# Editing a minibinder against a stress-response A/B barrel protein

The target was a stress-response A/B barrel domain-containing protein from an Actinomycetes bacterium.

Target sequence: MIRRIVLFKKKAEASKEEFQTAVEALAPLDKRIPDIASWWVSVNVGKDGLWDAALAADFKDASALAIYNDHPEHVAVATVIAGVSEFAVFDAEI

Starting binder: SEEEMIEKAKRVLRKYPEYFDVFKDLISEGLKKFPDENSPRAIYLRKMLKELEEVNKEMEAKAQ

Modelled complex:
Amino acid sequence: MIRRIVLFKKKAEASKEEFQTAVEALAPLDKRIPDIASWWVSVNVGKDGLWDAALAADFKDASALAIYNDHPEHVAVATVIAGVSEFAVFDAEI
Amino acid sequence: SEEEMIEKAKRVLRKYPEYFDVFKDLISEGLKKFPDENSPRAIYLRKMLKELEEVNKEMEAKAQ
């Protein structure tokens, strides 16, 4: 099982509303991409956090993660997020 | 980078050309929310849309 963590930082030139709308577009992806084993997305409610939102997703194996990486539903949402956010990705075996 | 994202989106659309409307709709909604045409985000989304429209046109021609 592979767990992906993504941390998002809103770009300075983007508004909070623009950023939140783009991140919310991630929410339905687990229903559209069958290779996702678990899915969680949230904005940061902490007041001292460096990061503005986070995603946690699980994939059965590296093959499932690779399918997700290039899935057109995921890439289309990622295209829009890239305009409003920096992000860091961490993948772990669990 | 924005250039890397554009190239990835183009590669994915060439493999899955039936998804063009998914890309177009999301990018178009993004552009409607950003009325400043000169913002870096609007410039990026317009460039992305133009590049993907070109790929879609190529793929439609191949399907005939």

Every structure and outcome here was predicted by computation, and none was measured.

## Y16I + L26Y

In the starting binder, which served as the first reference, loop residue Y16 rested on target P72, and L26 in helix 2 lay against target A76 and V77. The mutant ranked far lower and was dropped. It could not be placed reliably on the target. Tyrosine may have been too bulky at position 26, but the effects of the two edits could not be separated.

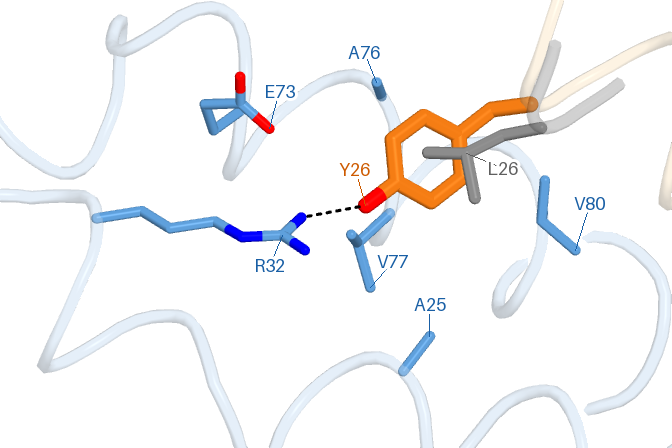
L26Y near target A76, V77 and V80, with the old side chain in gray, the new one in orange and target residues in blue. Here and below, any dashes link polar atoms that lie close in one sampled model; the discussion ignores those that don't recur across predictions.

## K33L

Binder K33, in helix 2, touched target T21. This edit alone was predicted to weaken binding greatly, and the reference stayed. No dependable binding mode emerged, so there were no contacts to explain why leucine was so costly in this background.

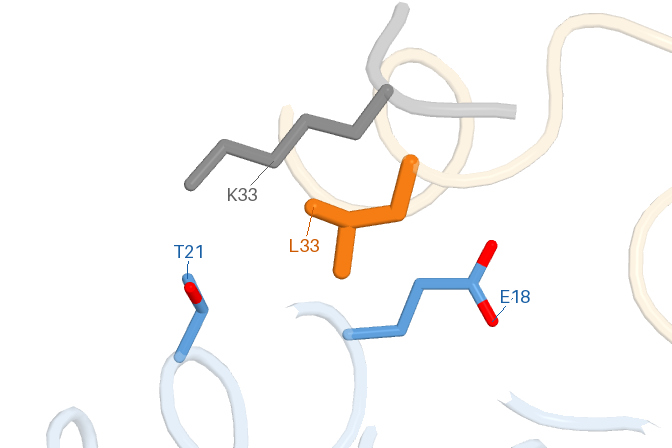
K33L beside target E18 and T21.

## L26F + Y44W

Binder L26 contacted target A76 and V77. Y44, in helix 3, hydrogen-bonded to the backbone of target T79 and lay across T79, A82 and G83. The pair ranked far below the reference and was discarded.

F26 reached the same partners as leucine. W44 kept the hydrogen bond but lost the surrounding packing, and binder K8 left target V75. Either larger ring may have fitted poorly against this surface of small side chains.

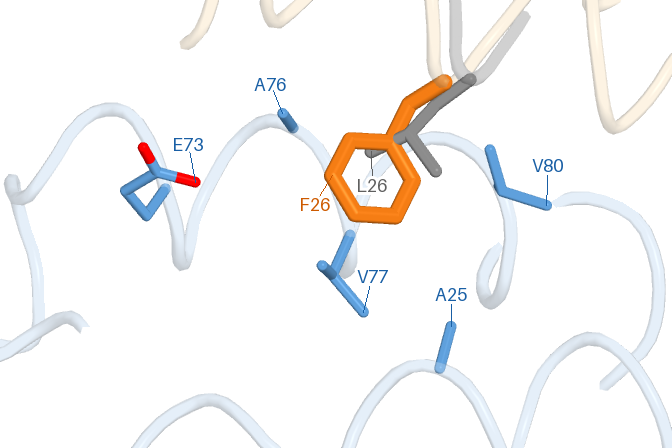
L26F with target A76, V77 and V80.

## M5E + K8M + F23S

In binder helix 1, M5 covered target A78, T79 and A82, while K8 touched target V75 and hydrogen-bonded to the N69 backbone. F23, in helix 2, sat on target P72, V75 and A76. A large loss of binding was predicted, and none of the edits was kept.

The model found no trustworthy arrangement for the complex. Replacing two hydrophobic side chains with polar ones while removing the lysine's amine probably stripped away too much of the interface at once.

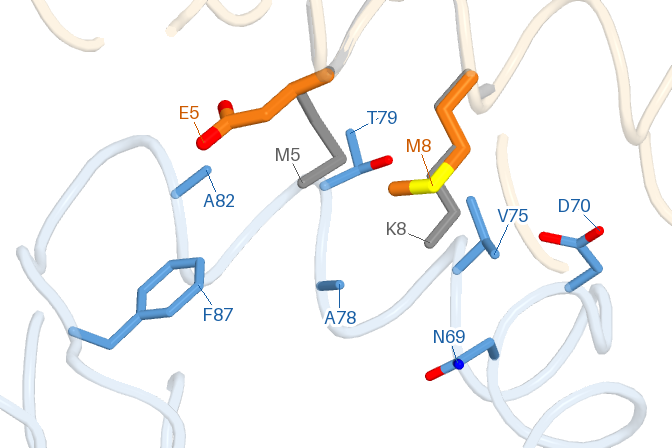
M5E + K8M, laid onto the earlier design's pose, near target N69, V75, A78, T79 and A82.

## F34S

Binder F34, in the loop after helix 2, leaned on target E18. With serine there, the mutant ranked higher and became the reference. S34 only grazed E18, so added contact did not explain the gain. An aromatic ring may have been an awkward neighbor for the glutamate.

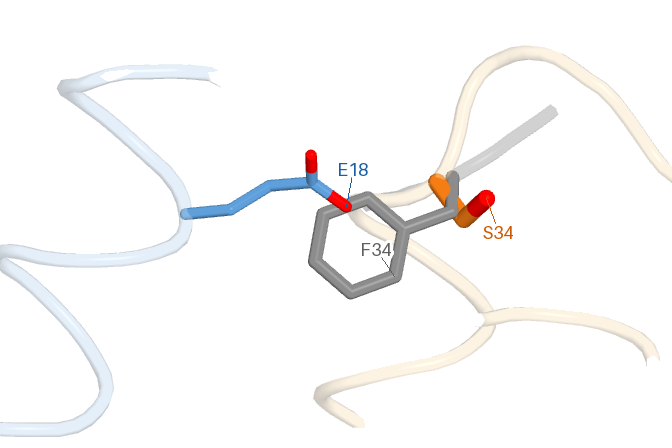
F34S next to target E18.

## Y16L + S34V

Binder Y16 lay on target P72, and S34 brushed target E18. Together the edits were predicted to weaken binding sharply, so both were dropped.

L16 and V34 made much the same contacts as before. Elsewhere, binder K8 gained a salt bridge to target D70 and Y19 reached target H71, while binder V12 and Y44 lost target D70 and A82, respectively. These mixed shifts gave no clear reason for so large a fall.

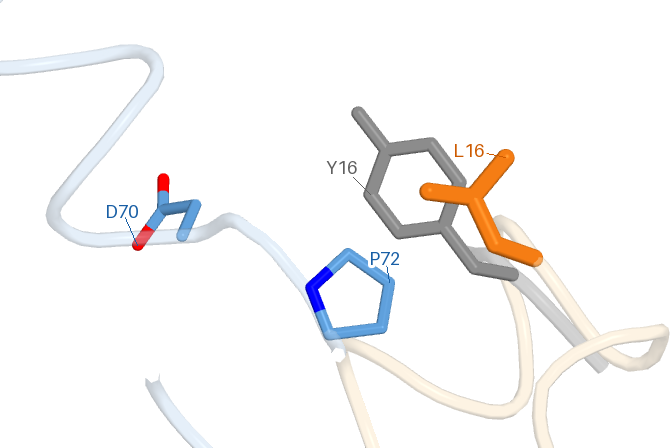
Y16L near target D70 and P72.

## L26Q + M48L

Binder L26 met target A76 and V77, and M48 in helix 3 met target T79. This mutant outranked the reference, and both edits were carried forward.

Q26 and L48 kept those partners. Binder L45 gained target V80, although Y19 lost target E73 and I27 lost target T79. Glutamine can lay its methylene groups against a hydrophobic surface while its amide stays in water, and the less flexible leucine may have helped seat helix 3. Neither edit was tested alone.

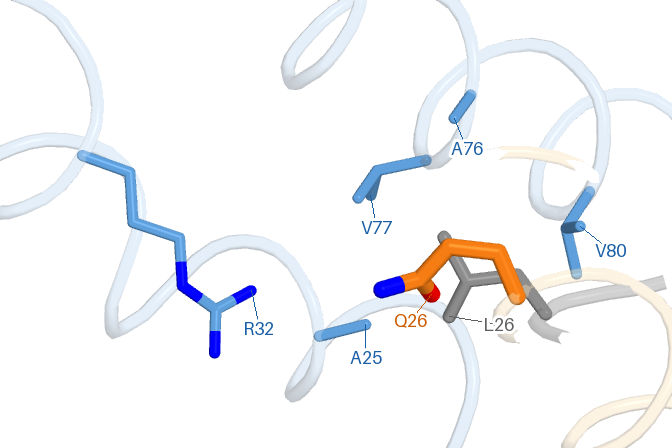
L26Q among target A25, R32, A76, V77 and V80.

## E2Y + L48Y

Binder E2, at the start of helix 1, formed a salt bridge with target K11, and L48 rested against target T79. The mutant ranked lower, leaving the reference in place.

Y2 found no lasting partner, whereas Y48 stayed on T79 and added a hydrogen bond to it. Binder K8, Y44 and L45 lost their packing against target V75, T79 and V80, respectively. The bulkier residue at 48 may have displaced its neighbors, costing more than the hydrogen bond returned.

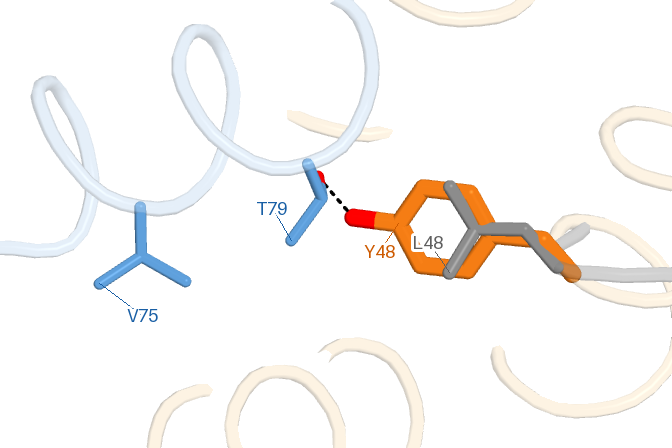
L48Y beside target V75 and T79.

## Y16L + R41H

Binder Y16 touched target P72. R41, in helix 3, touched target V84 and engaged target E18 through packing, a salt bridge and a backbone hydrogen bond. The ranking hardly moved, and the reference was retained.

L16 still covered P72. H41 gave up the polar bonds but contacted target E18, V80, G83 and V84, while binder S39 hydrogen-bonded to E18, which may have compensated. Y16L was therefore tolerable in at least this combination.

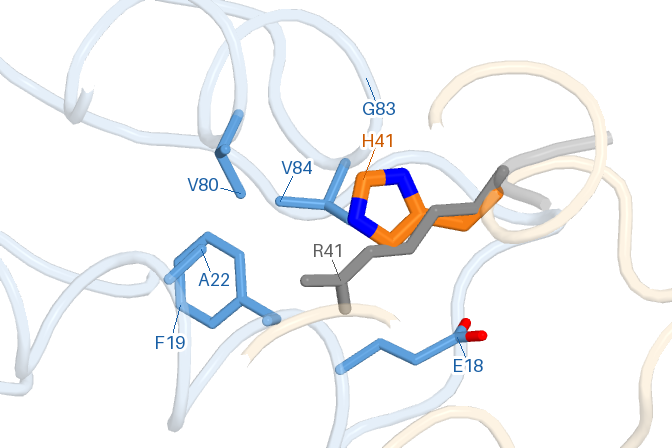
R41H with target E18, V80, G83 and V84.

## S34I

In the current reference, binder S34 hydrogen-bonded to target E18. Predicted binding was essentially unchanged by isoleucine, and the edit was not adopted. I34 pressed against E18 instead, and binder R41 exchanged target V84 for E13. Packing and hydrogen bonding appeared to be worth about the same here.

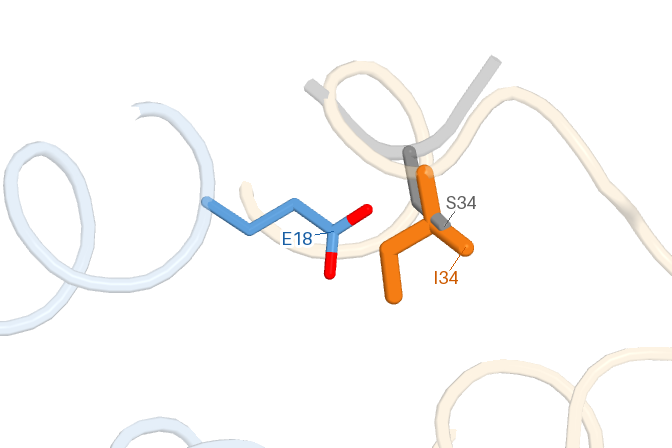
S34I alongside target E18.

## F23M

The ring of binder F23 spanned target P72, V75 and A76. Methionine ranked far lower, so phenylalanine stayed.

M23 kept P72 and A76 but no longer reached V75. New contacts from binder Y19 to target H71 and E73, and from I27 to target V80, did not make up the loss. This single edit suggested that hydrophobicity was not enough: the patch seemed to need a broad, rigid ring.

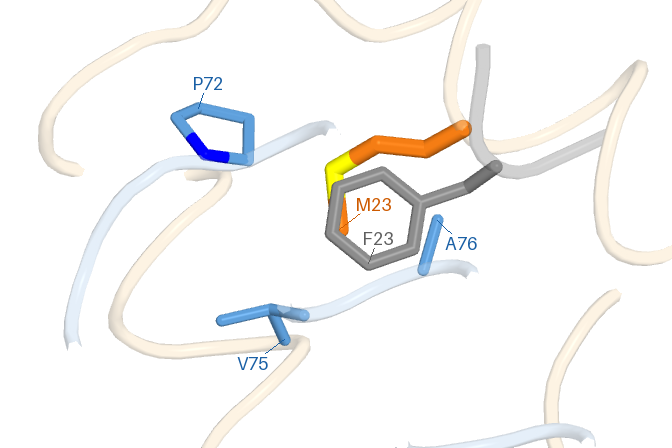
F23M over target P72, V75 and A76.

## V12Y + Q26I + K33L

Binder V12, in helix 1, contacted target P72 and V75. Q26 lay against target A76 and V77, and K33 against target T21. The combination was predicted to weaken binding severely and was set aside.

Its position on the target was too uncertain to interpret. Tyrosine might have crowded position 12, and isoleucine made position 26 hydrophobic again, but K33L had already produced a similar result by itself.

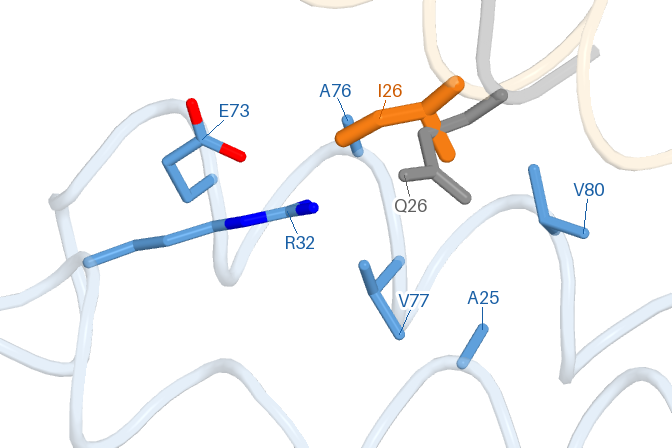
Q26I near target A76, V77 and V80.

## I27V + S34A + L45F

Binder I27, in helix 2, made only glancing contact with target V80. S34 hydrogen-bonded to target E18, and L45 in helix 3 sat against V80. The mutant fell below the reference in rank and was not kept.

V27 skimmed target T79 and V80, and A34 scarcely reached E18. F45 extended across V80 and target G83, while binder Q26 lost target V77. Giving up the serine's hydrogen bond with no packing in return may have contributed.

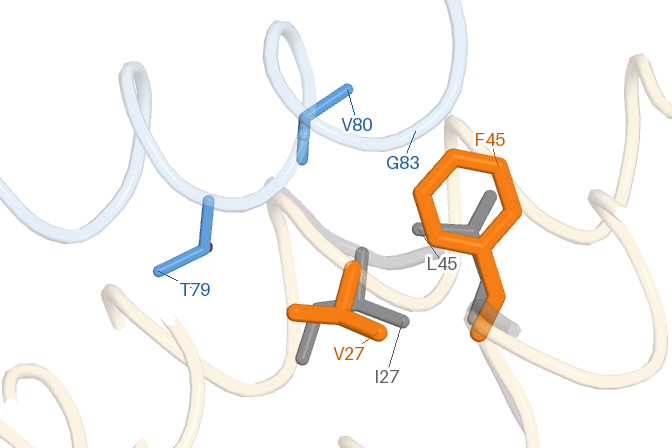
L45F + I27V with target T79, V80 and G83.

## E2R + L45Y

Binder E2 paired with target K11, and L45 touched target V80. The mutant ranked about level with the reference, which stayed.

R2 formed a salt bridge with target E13 and hydrogen bonds to the target backbone at A82 and G83, but brought its positive charge close to K11. Y45 covered target V80 and G83 and bonded to the V80 backbone. Binder Q26 and R41 lost target V77 and V84, respectively. Repulsion and lost packing may have cancelled the new bonds.

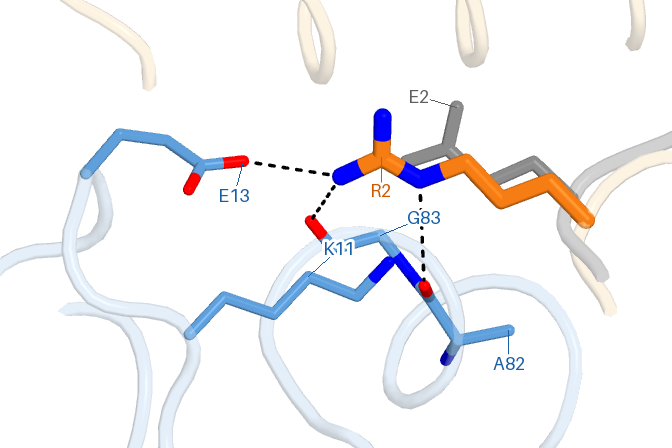
E2R among target K11, E13, A82 and G83.

## E2L + G30V + K33L

Binder E2 had its salt bridge to target K11, G30 in helix 2 had no consistent target partner, and K33 touched target T21. These edits were predicted to strengthen binding, and all three entered the reference.

L2 settled on target A82. V30 contacted target E18, T21, A22 and V80, and L33 lay against E18 and T21. Binder I27 also gained V80, though Y44 lost its packing on target T79. Valine plausibly filled a space between two target helices that glycine had left empty. That might also explain why L33, previously seen only in much lower-ranked mutants, was accommodated, although G30V was never isolated.

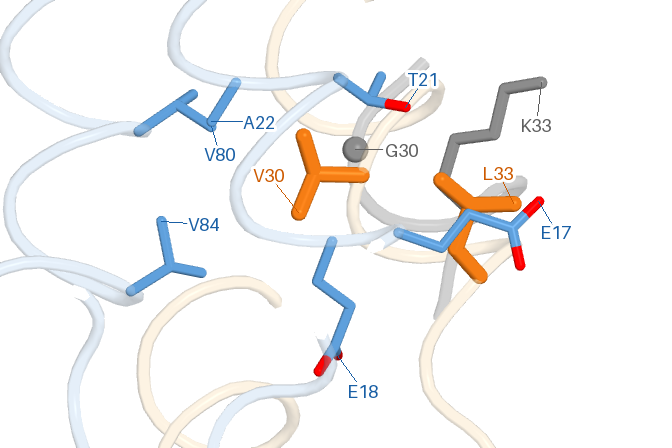
G30V + K33L facing target E18, T21, A22 and V80.

## Q26S + R41M

Binder Q26 touched target A76 and V77. R41 contacted target E13, A14, E18 and V84, with a hydrogen bond to the E13 backbone and a salt bridge to E18. Little change in binding was predicted, and neither edit was taken up.

S26 retained only A76. M41 lay against target E18, G83 and V84, and the backbone of binder S34 bonded to E18. As with histidine earlier, other contacts seemed able to replace the arginine's polar bonds.

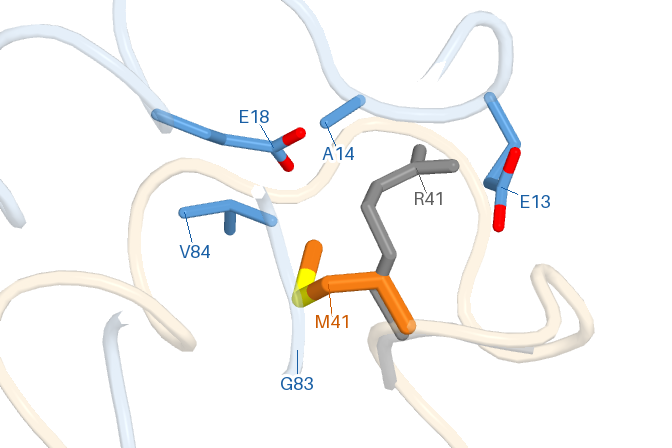
R41M near target E13, A14, E18, G83 and V84.

## S34I

Binder S34 still hydrogen-bonded to target E18, now in a reference containing V30 and L33. The mutant ranked higher and took over as the reference.

I34 again leaned against E18, and binder R41 lost target V84. The contacts alone did not explain why a previously neutral edit now helped. Isoleucine may have extended the hydrophobic surface begun by V30 and L33.

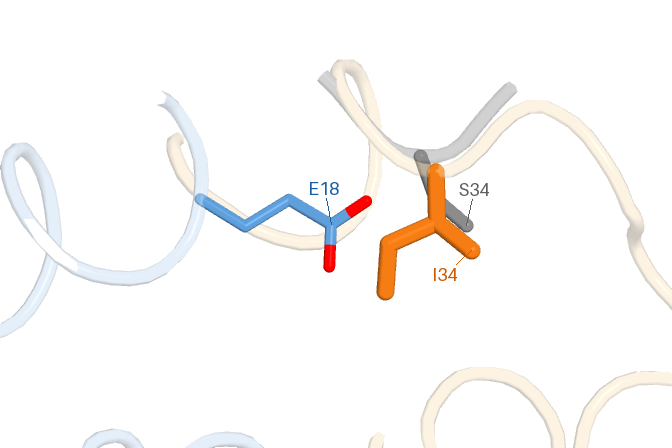
S34I and target E18.

## L2R

Binder L2 rested on target A82. Arginine left the ranking about where it was, so leucine remained. R2 hydrogen-bonded to the backbone of target G83 but again approached the like charge of target K11, and binder R41 lost its packing against target E18. The gains and losses apparently balanced.

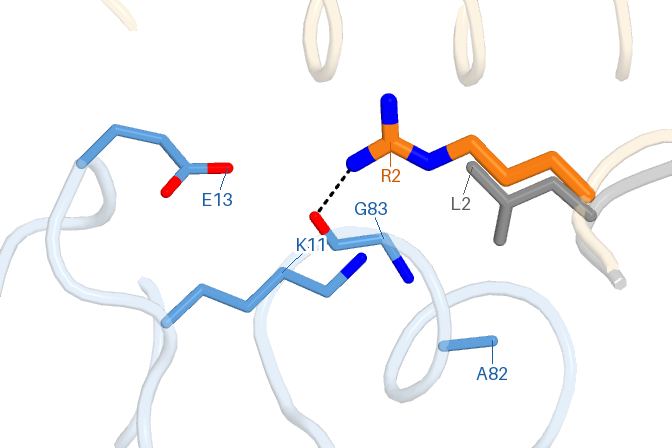
L2R with target K11, E13, A82 and G83.

## The final design

The best design overall carried E2L + L26Q + G30V + K33L + F34I + M48L. It ranked far higher than the starting binder, and its interface was predicted with confidence.

Final binder: SLEEMIEKAKRVLRKYPEYFDVFKDQISEVLKLIPDENSPRAIYLRKLLKELEEVNKEMEAKAQ

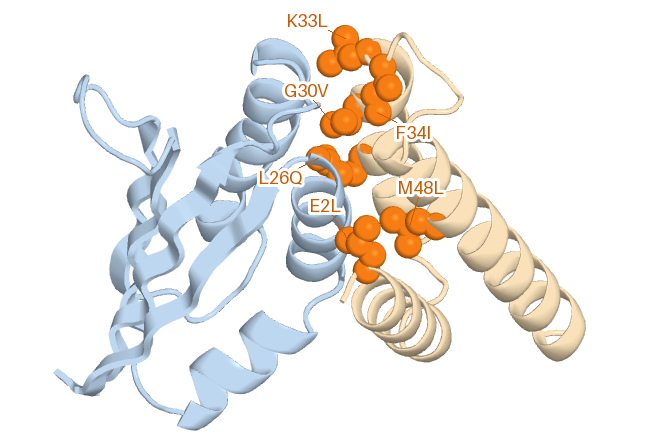
The whole final complex, with the target in pale blue, the binder in pale orange and the side chains that differ from the start as orange spheres.

## What this target wants from a binder

The predictions favored close, mostly hydrophobic coverage of the target surface from P72 to G83. The clearest preference was for phenylalanine at binder position 23, over target P72, V75 and A76. Around it, binder V12, Y16 and Y19 enclosed target P72, M5 and L48 met target T79, and I27 and L45 met target V80. Binder K8 and Y44 added hydrogen bonds to the target backbone, although neither was edited alone.

Near target E18, T21 and A22, the predictions favored aliphatic side chains as a group: valine at binder position 30, leucine at 33 and isoleucine at 34. Without the valine, L33 appeared only in far lower-ranked mutants, and I34 brought no gain.

Binder position 26 fared best with glutamine, and serine was tolerated. Positions 2 and 41 accepted varied chemistry, and extra polar bonds from position 2 brought no predicted benefit.

The predictions argued against replacing F23 and against phenylalanine at position 34. They also cautioned against aromatics at 12, 26 and 48, isoleucine at 26 and tryptophan at 44, though each of these was seen only alongside other edits.